Changing a minibinder against a Roseobacteraceae helix-turn-helix protein

The target is a helix-turn-helix domain protein from Roseobacteraceae.

Target sequence: MTMALPFLSVTDCARHFSFSERTVYEMIKSGELRAEKFGSYLIAWPDAWACEQGPVPRPELYMRYMSDLLSRQALARRSGRSLRTVDRWLDSGLPTRNVRASVRVNPVDAAEWLRGKYGTSIRLNRLLACGTAPPVPQNA

Starting minibinder: PPPDLSKMSIKDLIIYIARAGAASPDFPANLDALVARVREKAKTPEGREEVKRELIELGERLQREAAQ

This is the structural model for those sequences.
């Protein structure tokens, strides 16, 4: 049985940011990412969102912004487009939630923006079908 | 009637929030309240040990339930 947890492990946070665990540990050690240590680190969702370059989500959007972020490469793969196309989208105003110096994109934001830009002529099902699963407690 | 969340242990509050799910209209407020309580407890060594103990107990419970 899978439950949505209000906290992220380091593993969950790495998956969410599309980073290695090493990078997440570096963010914690530098003070960039707030975490509490209770044997292992726990990261609250608001503290993860504070690392993202974009608005902290309003309460009604919490579930949307619990979705795993996409790198440029993952967005290209899931949209079936080239990196060059993804870069054109970024230049045209595709919303981002960059973390550190890395381009990161919320998949729901991307799907919404692309549908507004291209209507039904763009296929978005692969973008929305993956990476939006609720957090799963693993590494117990 | 809704339970009094301030009287729940941290373990029971986490389970309550997780079972209600992220789509619940109360999820954002309850998540913020849980985070604030954990942070307040973390200010003292005694509170930190309480939270650690409860998280271990929660993990053990979740493992037992997954095995069934």
């Amino acid at each position: 049985m899978t439950m949505a947890l209000p906290f992220l492990s380091v593993t969950d946070c790495a998956r969410h940011f599309s980073f290695s665990e090493r990078t997440v540990y570096e963010m914690i050690k530098s003070g960039e990412l707030r975490a509490e240590k209770f044997g292992s680190y726990l990261i609250a969702w608001p503290d993860a969102w504070a690392c993202e370059q974009g608005p902290v989500p309003r309460p009604e959007l919490y579930m949307r912004y619990m979705s795993d972020l996409l790198s440029r490469q993952a967005l290209a793969r899931r949209s079936g487009r080239s990196l060059r196309t993804v870069d054109r989208w970024l230049d045209s105003g595709l919303p981002t939630r960059n973390v550190r110096a890395s381009v990161r994109v919320n998949p729901v934001d991307a799907a919404e923006w692309l549908r507004g830009k291209y209507g039904t002529s763009i296929r978005l099902n692969r973008l929305l079908a993956c990476g939006t699963a609720p957090p799963v407690p693993q590494n117990a | 009637p809704p339970p009094d969340l301030s009287k729940m242990s941290i373990k029971d509050l986490i389970i309550y929030i997780a079972r209600a799910g992220a789509a619940s209209p109360d999820f954002p407020a309850n998540l913020d309240a849980l985070v604030a309580r954990v942070r307040e407890k973390a200010k003292t060594p005694e509170g930190r040990e309480e939270v650690k103990r409860e998280l271990i107990e929660l993990g053990e419970r979740l493992q037992r339930e997954a095995a069934q």

Every structure and effect described here comes from a computer prediction of the complex, and none is a laboratory measurement.

The first step changes the binder's Pro28 to Thr. This proline, in the second helix, rests against the target's Pro59 and Tyr62. The variant ranks far lower than the parent sequence, and the model cannot place it reliably. Proline offers a rigid, nonpolar ring to two other rings, a fit that a polar threonine probably cannot reproduce.

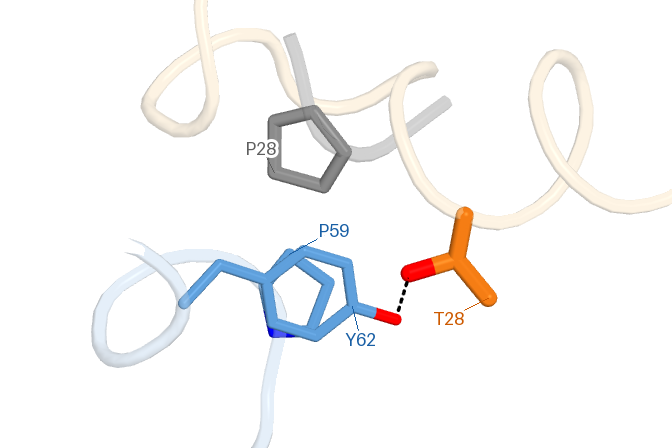
Pro28 to Thr near the target's Pro59 and Tyr62, with the old side chain gray, the new one orange and target residues blue. Each close-up shows one of several predicted models, with close polar atoms joined by dashes; the text counts only contacts that most of the models share.

Next door, the binder's Phe27 touches the target's Tyr62 and Met66. Changing Phe27 to Trp is predicted to impair binding. The tryptophan keeps Met66 but trades Tyr62 for the target's Pro6, which suggests that the larger ring cannot settle where phenylalanine does.

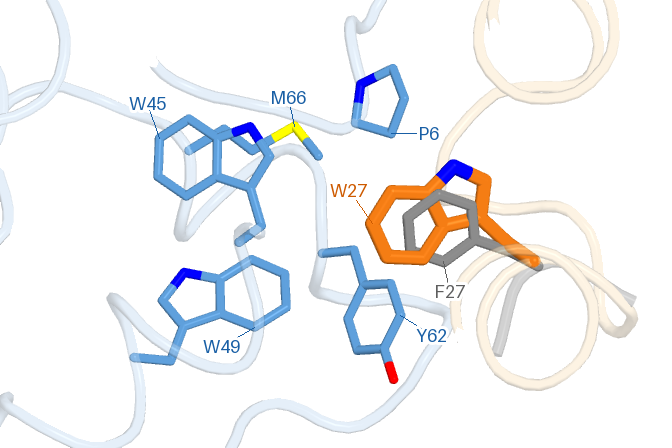
Phe27 to Trp, with the old binder laid onto the new pose, among the target's Pro6, Trp45, Trp49, Tyr62 and Met66.

Farther along the second helix, the binder's Arg39 forms a salt bridge with the target's Asp47 while lying against the like-charged Arg34. Changing Arg39 to Trp is expected to hurt badly, and no dependable pose emerges. Removing the repulsion apparently does not make up for losing the salt bridge and putting a bulky ring in a charged spot.

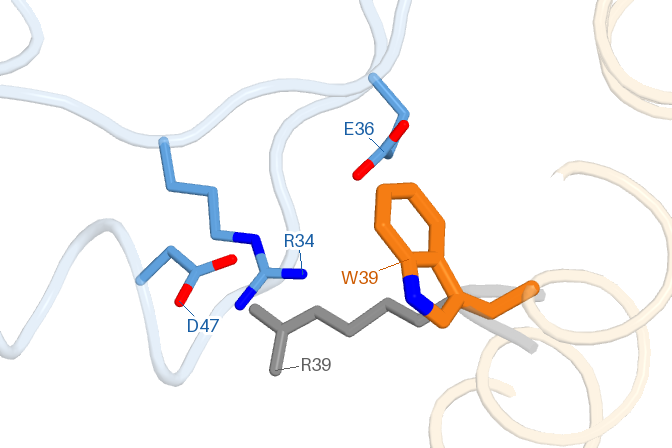
Arg39 to Trp, with the variant laid onto the earlier pose, beside the target's Arg34, Glu36 and Asp47.

The next step changes Ala42 to Arg and Lys52 to Ile, in the binder's second and third helices. Both old residues touch the target's Phe38. The pair ranks much worse and leaves the docking uncertain. Arginine may crowd a space sized for alanine, or isoleucine may lack the reach of lysine, but the two effects cannot be separated.

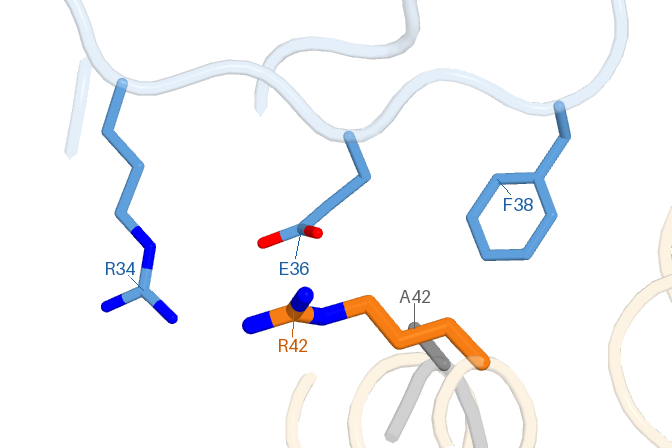
Ala42 to Arg near the target's Arg34, Glu36 and Phe38.

Phe27 to Leu comes together with Arg48 to Gln. The binder's Phe27 contacts the target's Tyr62 and Met66, while Arg48, in the third helix, makes a salt bridge to the target's Glu36 and a hydrogen bond to the backbone of Lys37. The changes are predicted to destabilize the complex severely, with no trustworthy structure to inspect. Losing an aromatic ring at one end of the interface or a charge at the other could be responsible.

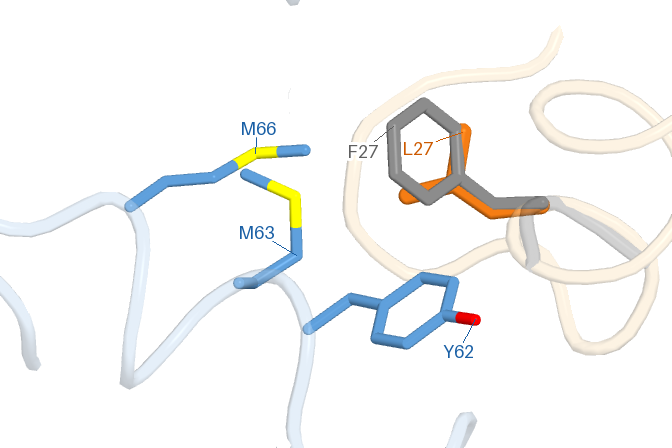
Phe27 to Leu beside the target's Tyr62, Met63 and Met66.

Another step changes Asp32 to Gln and Arg48 to His. The binder's Asp32 hydrogen-bonds to the target's Tyr62, and Arg48 holds Glu36 and the Lys37 backbone as before. The ranking hardly moves, so the parent sequence stays. Glutamine keeps the bond to Tyr62, and histidine keeps the one to Lys37 while also leaning on the target's Phe38. The Glu36 salt bridge disappears, so it seems dispensable when these other contacts are available.

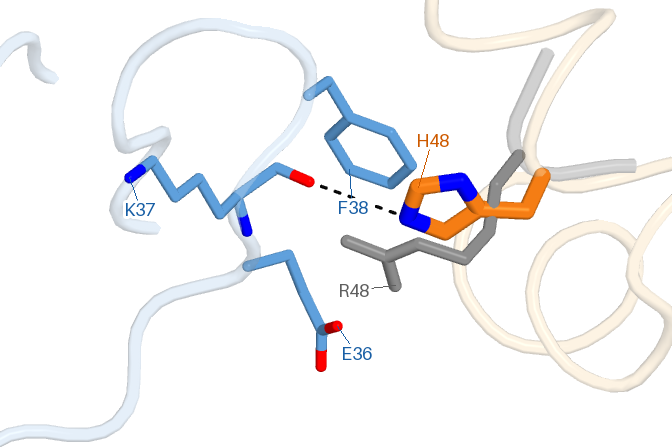
Arg48 to His beside the target's Glu36, Lys37 and Phe38.

In the binder's first helix, Ile17 changes to Met and Ala18 to Gly. Ile17 has no consistent partner on the target, and Ala18 only grazes its Met3, Ala4 and Leu5. This variant ranks higher and becomes the parent sequence. Met17 reaches the target's Pro6, Gly18 stays in light contact with Met3 and Ala4, and the binder's Leu31 picks up Tyr62. A longer, flexible side chain beside a smaller one may suit the target's N-terminal loop, though neither change can be credited alone.

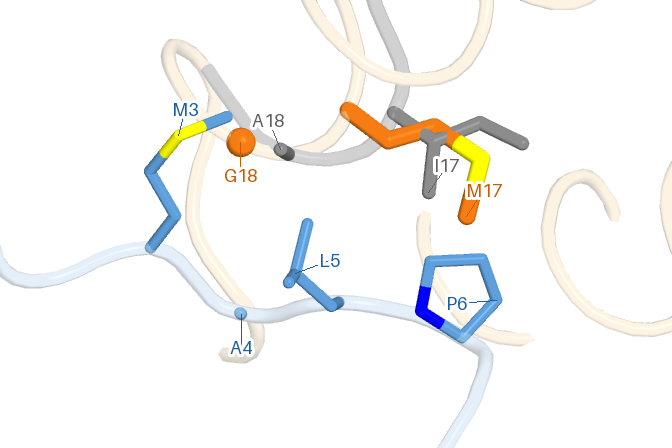
Ile17 to Met and Ala18 to Gly along the target's Met3, Ala4, Leu5 and Pro6.

Phe27 to Ile is then combined with Asp32 to Phe. In the new parent sequence, Phe27 lies against the target's Ala4 and Met66, and Asp32 both touches and hydrogen-bonds to Tyr62. The model predicts greatly impaired binding and finds no convincing pose. Position 27 has now fared poorly with every replacement tried, consistent with a preference for phenylalanine, although the bulky, nonpolar ring at 32 could also be the cause.

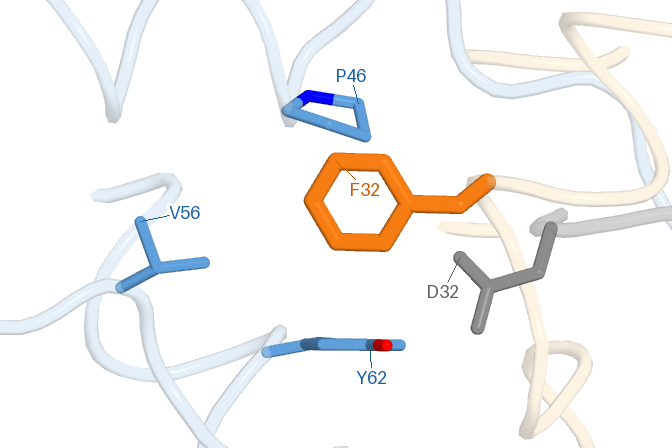
Asp32 to Phe near the target's Pro46, Val56 and Tyr62.

The following step changes the binder's Leu13 to Ala, at a first-helix position with no regular target contact. It is expected to help, and it is carried forward. Ala13 makes no steady contact either, but the neighboring Ile14 now meets the target's Phe7. The effect is presumably indirect, perhaps a small adjustment in how the helix sits, and the contacts do not fully explain it.

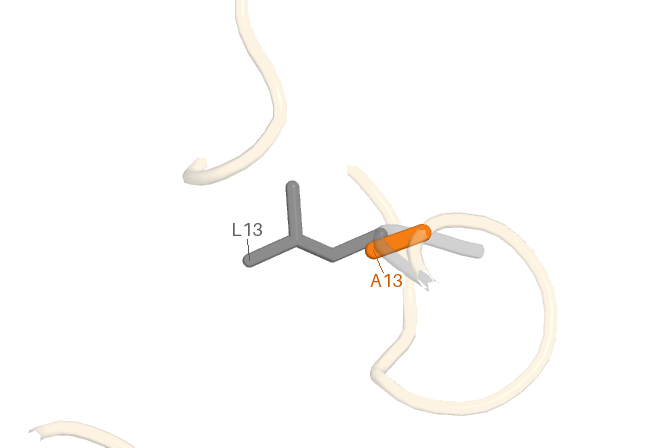
Leu13 to Ala, with no target residue close enough to be drawn.

Ile15 to Val and Leu62 to Val shorten two binder side chains, in the first and third helices, that only brush the target's Met3. The variant ranks level with the parent sequence and is not kept. Neither valine holds a lasting contact, so these glancing touches probably contribute little.

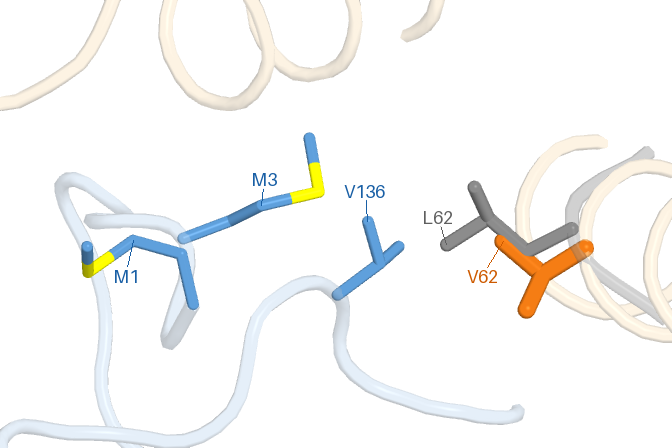
Leu62 to Val near the target's Met1, Met3 and Val136.

Back in the binder's second helix, Pro28 changes to Glu and Leu31 to Tyr. Pro28 sits against the target's Pro59 and Tyr62, and Leu31 nestles among its Pro6, Trp45, Pro46 and Tyr62. The result ranks far worse, without a reliable docked structure. Glutamate brings a charge to a ring-lined surface, and tyrosine may overfill the leucine's space. Either could do the damage, though the result agrees with the earlier loss of Pro28.

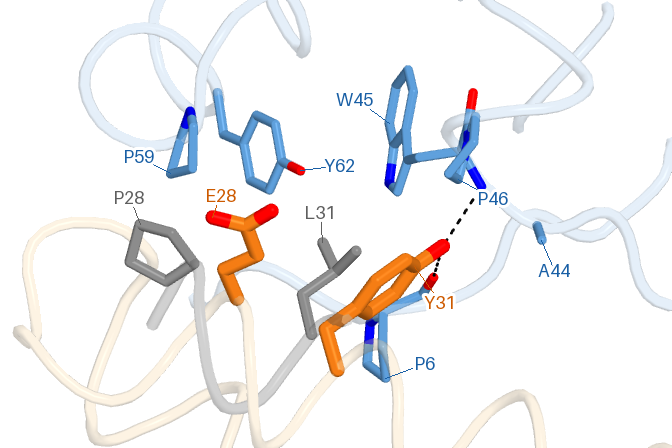
Pro28 to Glu and Leu31 to Tyr among the target's Pro6, Ala44, Trp45, Pro46, Pro59 and Tyr62.

Met17 to Ile and Gly18 to Ala restore two starting residues while keeping Ala13. The binder's Met17 touches the target's Pro6, and Gly18 skims Met3 and Leu5. Predicted binding is about the same, and the parent sequence is retained. Ile17 only grazes the target's Ala4, but Ala18 settles against Met3 and Leu5, and the binder's Ile14 takes up Pro6. These contacts may offset what is lost, so the earlier advantage of Met17 and Gly18 seems to depend on the surrounding sequence.

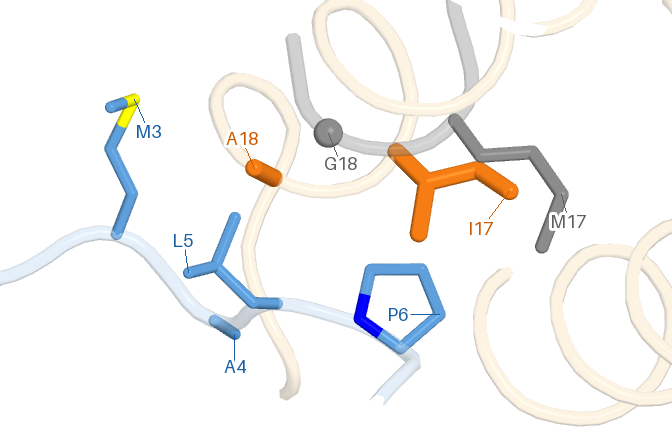
Met17 to Ile and Gly18 to Ala along the target's Met3, Ala4, Leu5 and Pro6.

The next step changes only the binder's Gly18 to Ala, at its light contact with the target's Met3 and Leu5. The rank is essentially unchanged, and glycine stays. The added methyl group meets Met3, and the binder's Ile14 again gains Pro6. There appears to be room for a small side chain here, but no clear reward for it.

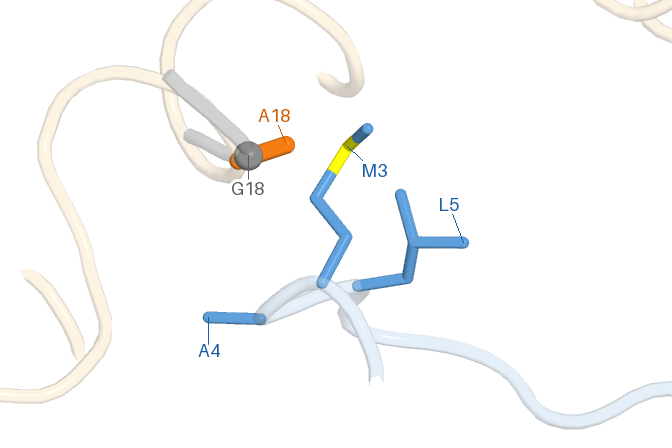
Gly18 to Ala beside the target's Met3, Ala4 and Leu5.

The binder's Val38, in the second helix, touches the target's Phe7 and Phe38. Changing Val38 to Met is predicted neither to help nor to hurt, and it is not adopted. Methionine contacts both rings, while the binder's Ile14 and Leu34 lose Phe7 and Arg48 loses its salt bridge to Glu36. The site seems to accept a longer nonpolar side chain, at some cost to other contacts.

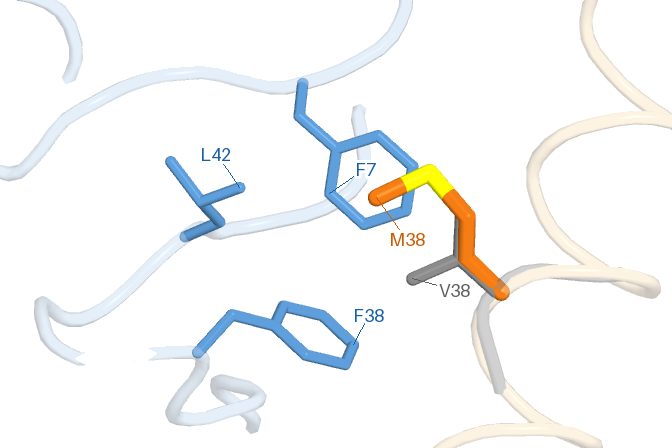
Val38 to Met, with the old binder laid onto the new pose, beside the target's Phe7, Phe38 and Leu42.

Asp32 to Glu and Val38 to Glu follow together. The binder's Asp32 lies against and hydrogen-bonds to the target's Tyr62, and Val38 contacts the same two phenylalanines. This combination ranks much lower, and its placement is uncertain. Since the similarly sized glutamine was tolerated at 32 in another pairing, the likelier cause is a charge at 38 pressed against two nonpolar rings.

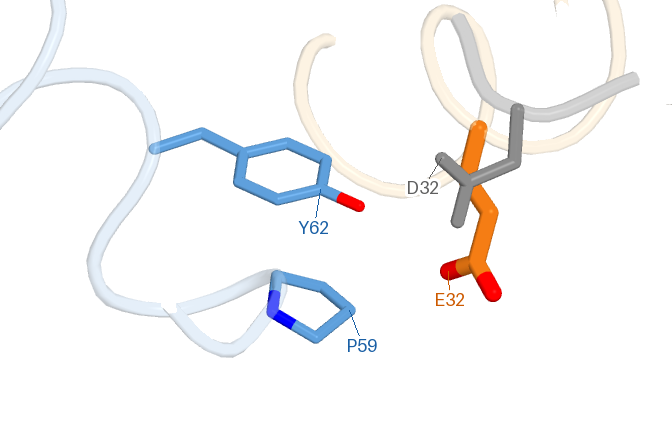
Asp32 to Glu near the target's Pro59 and Tyr62.

Another step changes Ala22 to Pro and Val35 to Ile. Ala22, in the loop after the binder's first helix, touches the target's Met63, and Val35, in the second helix, touches Phe7 and Ala44. The pair is predicted to stabilize the complex and joins the parent sequence. Pro22 contacts the target's Ala4, Tyr62, Met63 and Met66, while Ile35 adds Pro46 to the valine's partners. The binder's Gly18 gains a backbone-to-backbone hydrogen bond with Ala4 and Arg19 meets Met3, although Asp32 lets go of Tyr62. Both new side chains plausibly fill nonpolar space, and proline may also stiffen the loop, but their shares are unknown.

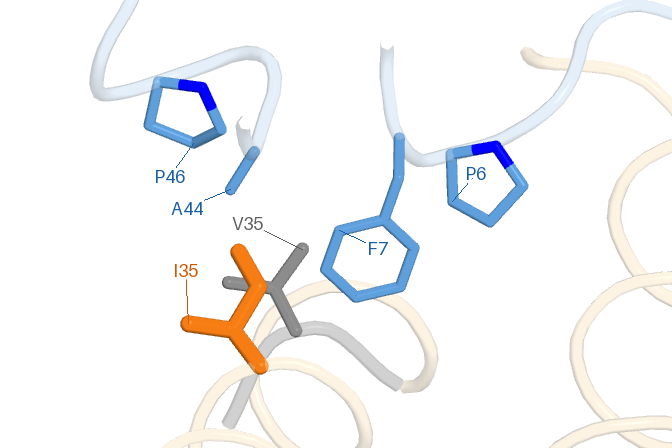
Val35 to Ile among the target's Pro6, Phe7, Ala44 and Pro46.

Ile14 to Met is paired with Pro22 to Asp. The binder's Ile14 rests on the target's Pro6 and Phe7, and Pro22 spans Ala4, Tyr62, Met63 and Met66. The variant is expected to bind far more weakly. Met14 keeps both partners, whereas Asp22 keeps only Met63, and the binder loses its Gly18 bond to Ala4 and its Arg19 contact with Met3. That pattern points toward the charged aspartate in a largely nonpolar patch, without clearing the methionine.

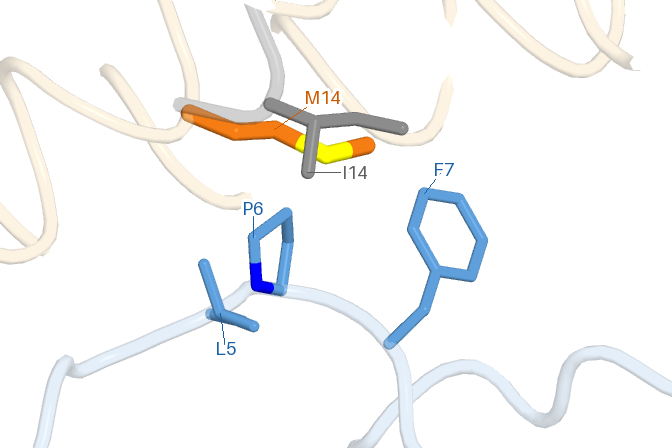
Ile14 to Met beside the target's Leu5, Pro6 and Phe7.

The binder's Gly18 now hydrogen-bonds through its backbone to the target's Ala4. Changing Gly18 to Trp ranks far lower than the parent sequence. The pose shifts, the tryptophan lies against the target's Met3 and Pro137, and the backbone bond is gone. The binder also loses the contacts of Ile14 with Phe7, Arg19 with Met3 and Pro22 with Met66. A position that accepted alanine apparently has no room for a large ring.

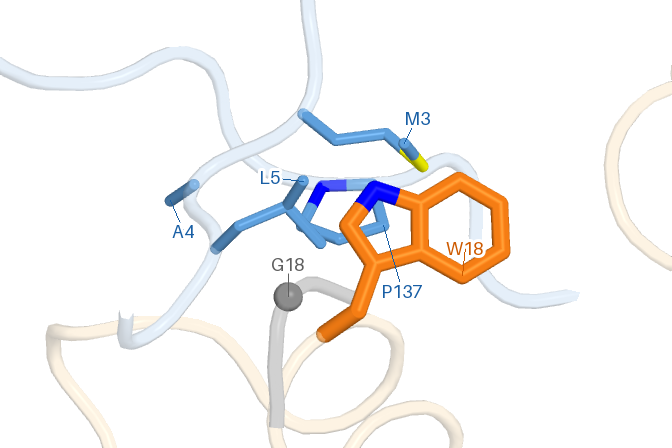
Gly18 to Trp near the target's Met3, Ala4, Leu5 and Pro137.

The best design carries Leu13 to Ala, Ile17 to Met, Ala18 to Gly, Ala22 to Pro and Val35 to Ile. It ranks far higher than the starting minibinder, and its interface is predicted with confidence.

Best sequence: PPPDLSKMSIKDAIIYMGRAGPASPDFPANLDALIARVREKAKTPEGREEVKRELIELGERLQREAAQ

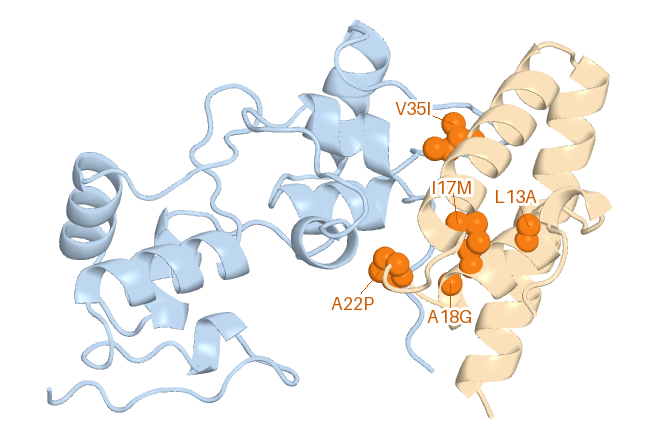
The whole final complex, with the target pale blue, the binder pale orange and the side chains that differ from the start as orange spheres.

Against this target, the predictions favor a mostly nonpolar surface with closely matched side chains. Around the target's Pro59, Tyr62, Met63 and Met66, they favor proline at binder positions 22 and 28 and phenylalanine at 27. The target's Pro6, Phe7, Ala44 and Pro46 are covered by medium-sized nonpolar residues, the binder's Ile14, Met17, Leu31, Leu34 and Ile35. Position 18 does best with glycine or alanine, which probably lets the helix approach the target's N-terminal loop, and alanine is preferred to leucine at 13, away from the target.

The target's Phe38 is ringed by the binder's Val38, Ala42, Arg48, Val51, Lys52 and Leu55, with methionine also acceptable at 38. Among the polar contacts, the predictions favor keeping the binder's Arg39 opposite the target's Asp47, while positions 32 and 48 tolerate glutamine and histidine together. They disfavor tryptophan at 18, 27 or 39 and threonine at 28. Acidic residues at 22, 28 or 38 also look best avoided, though each appears only alongside a second change.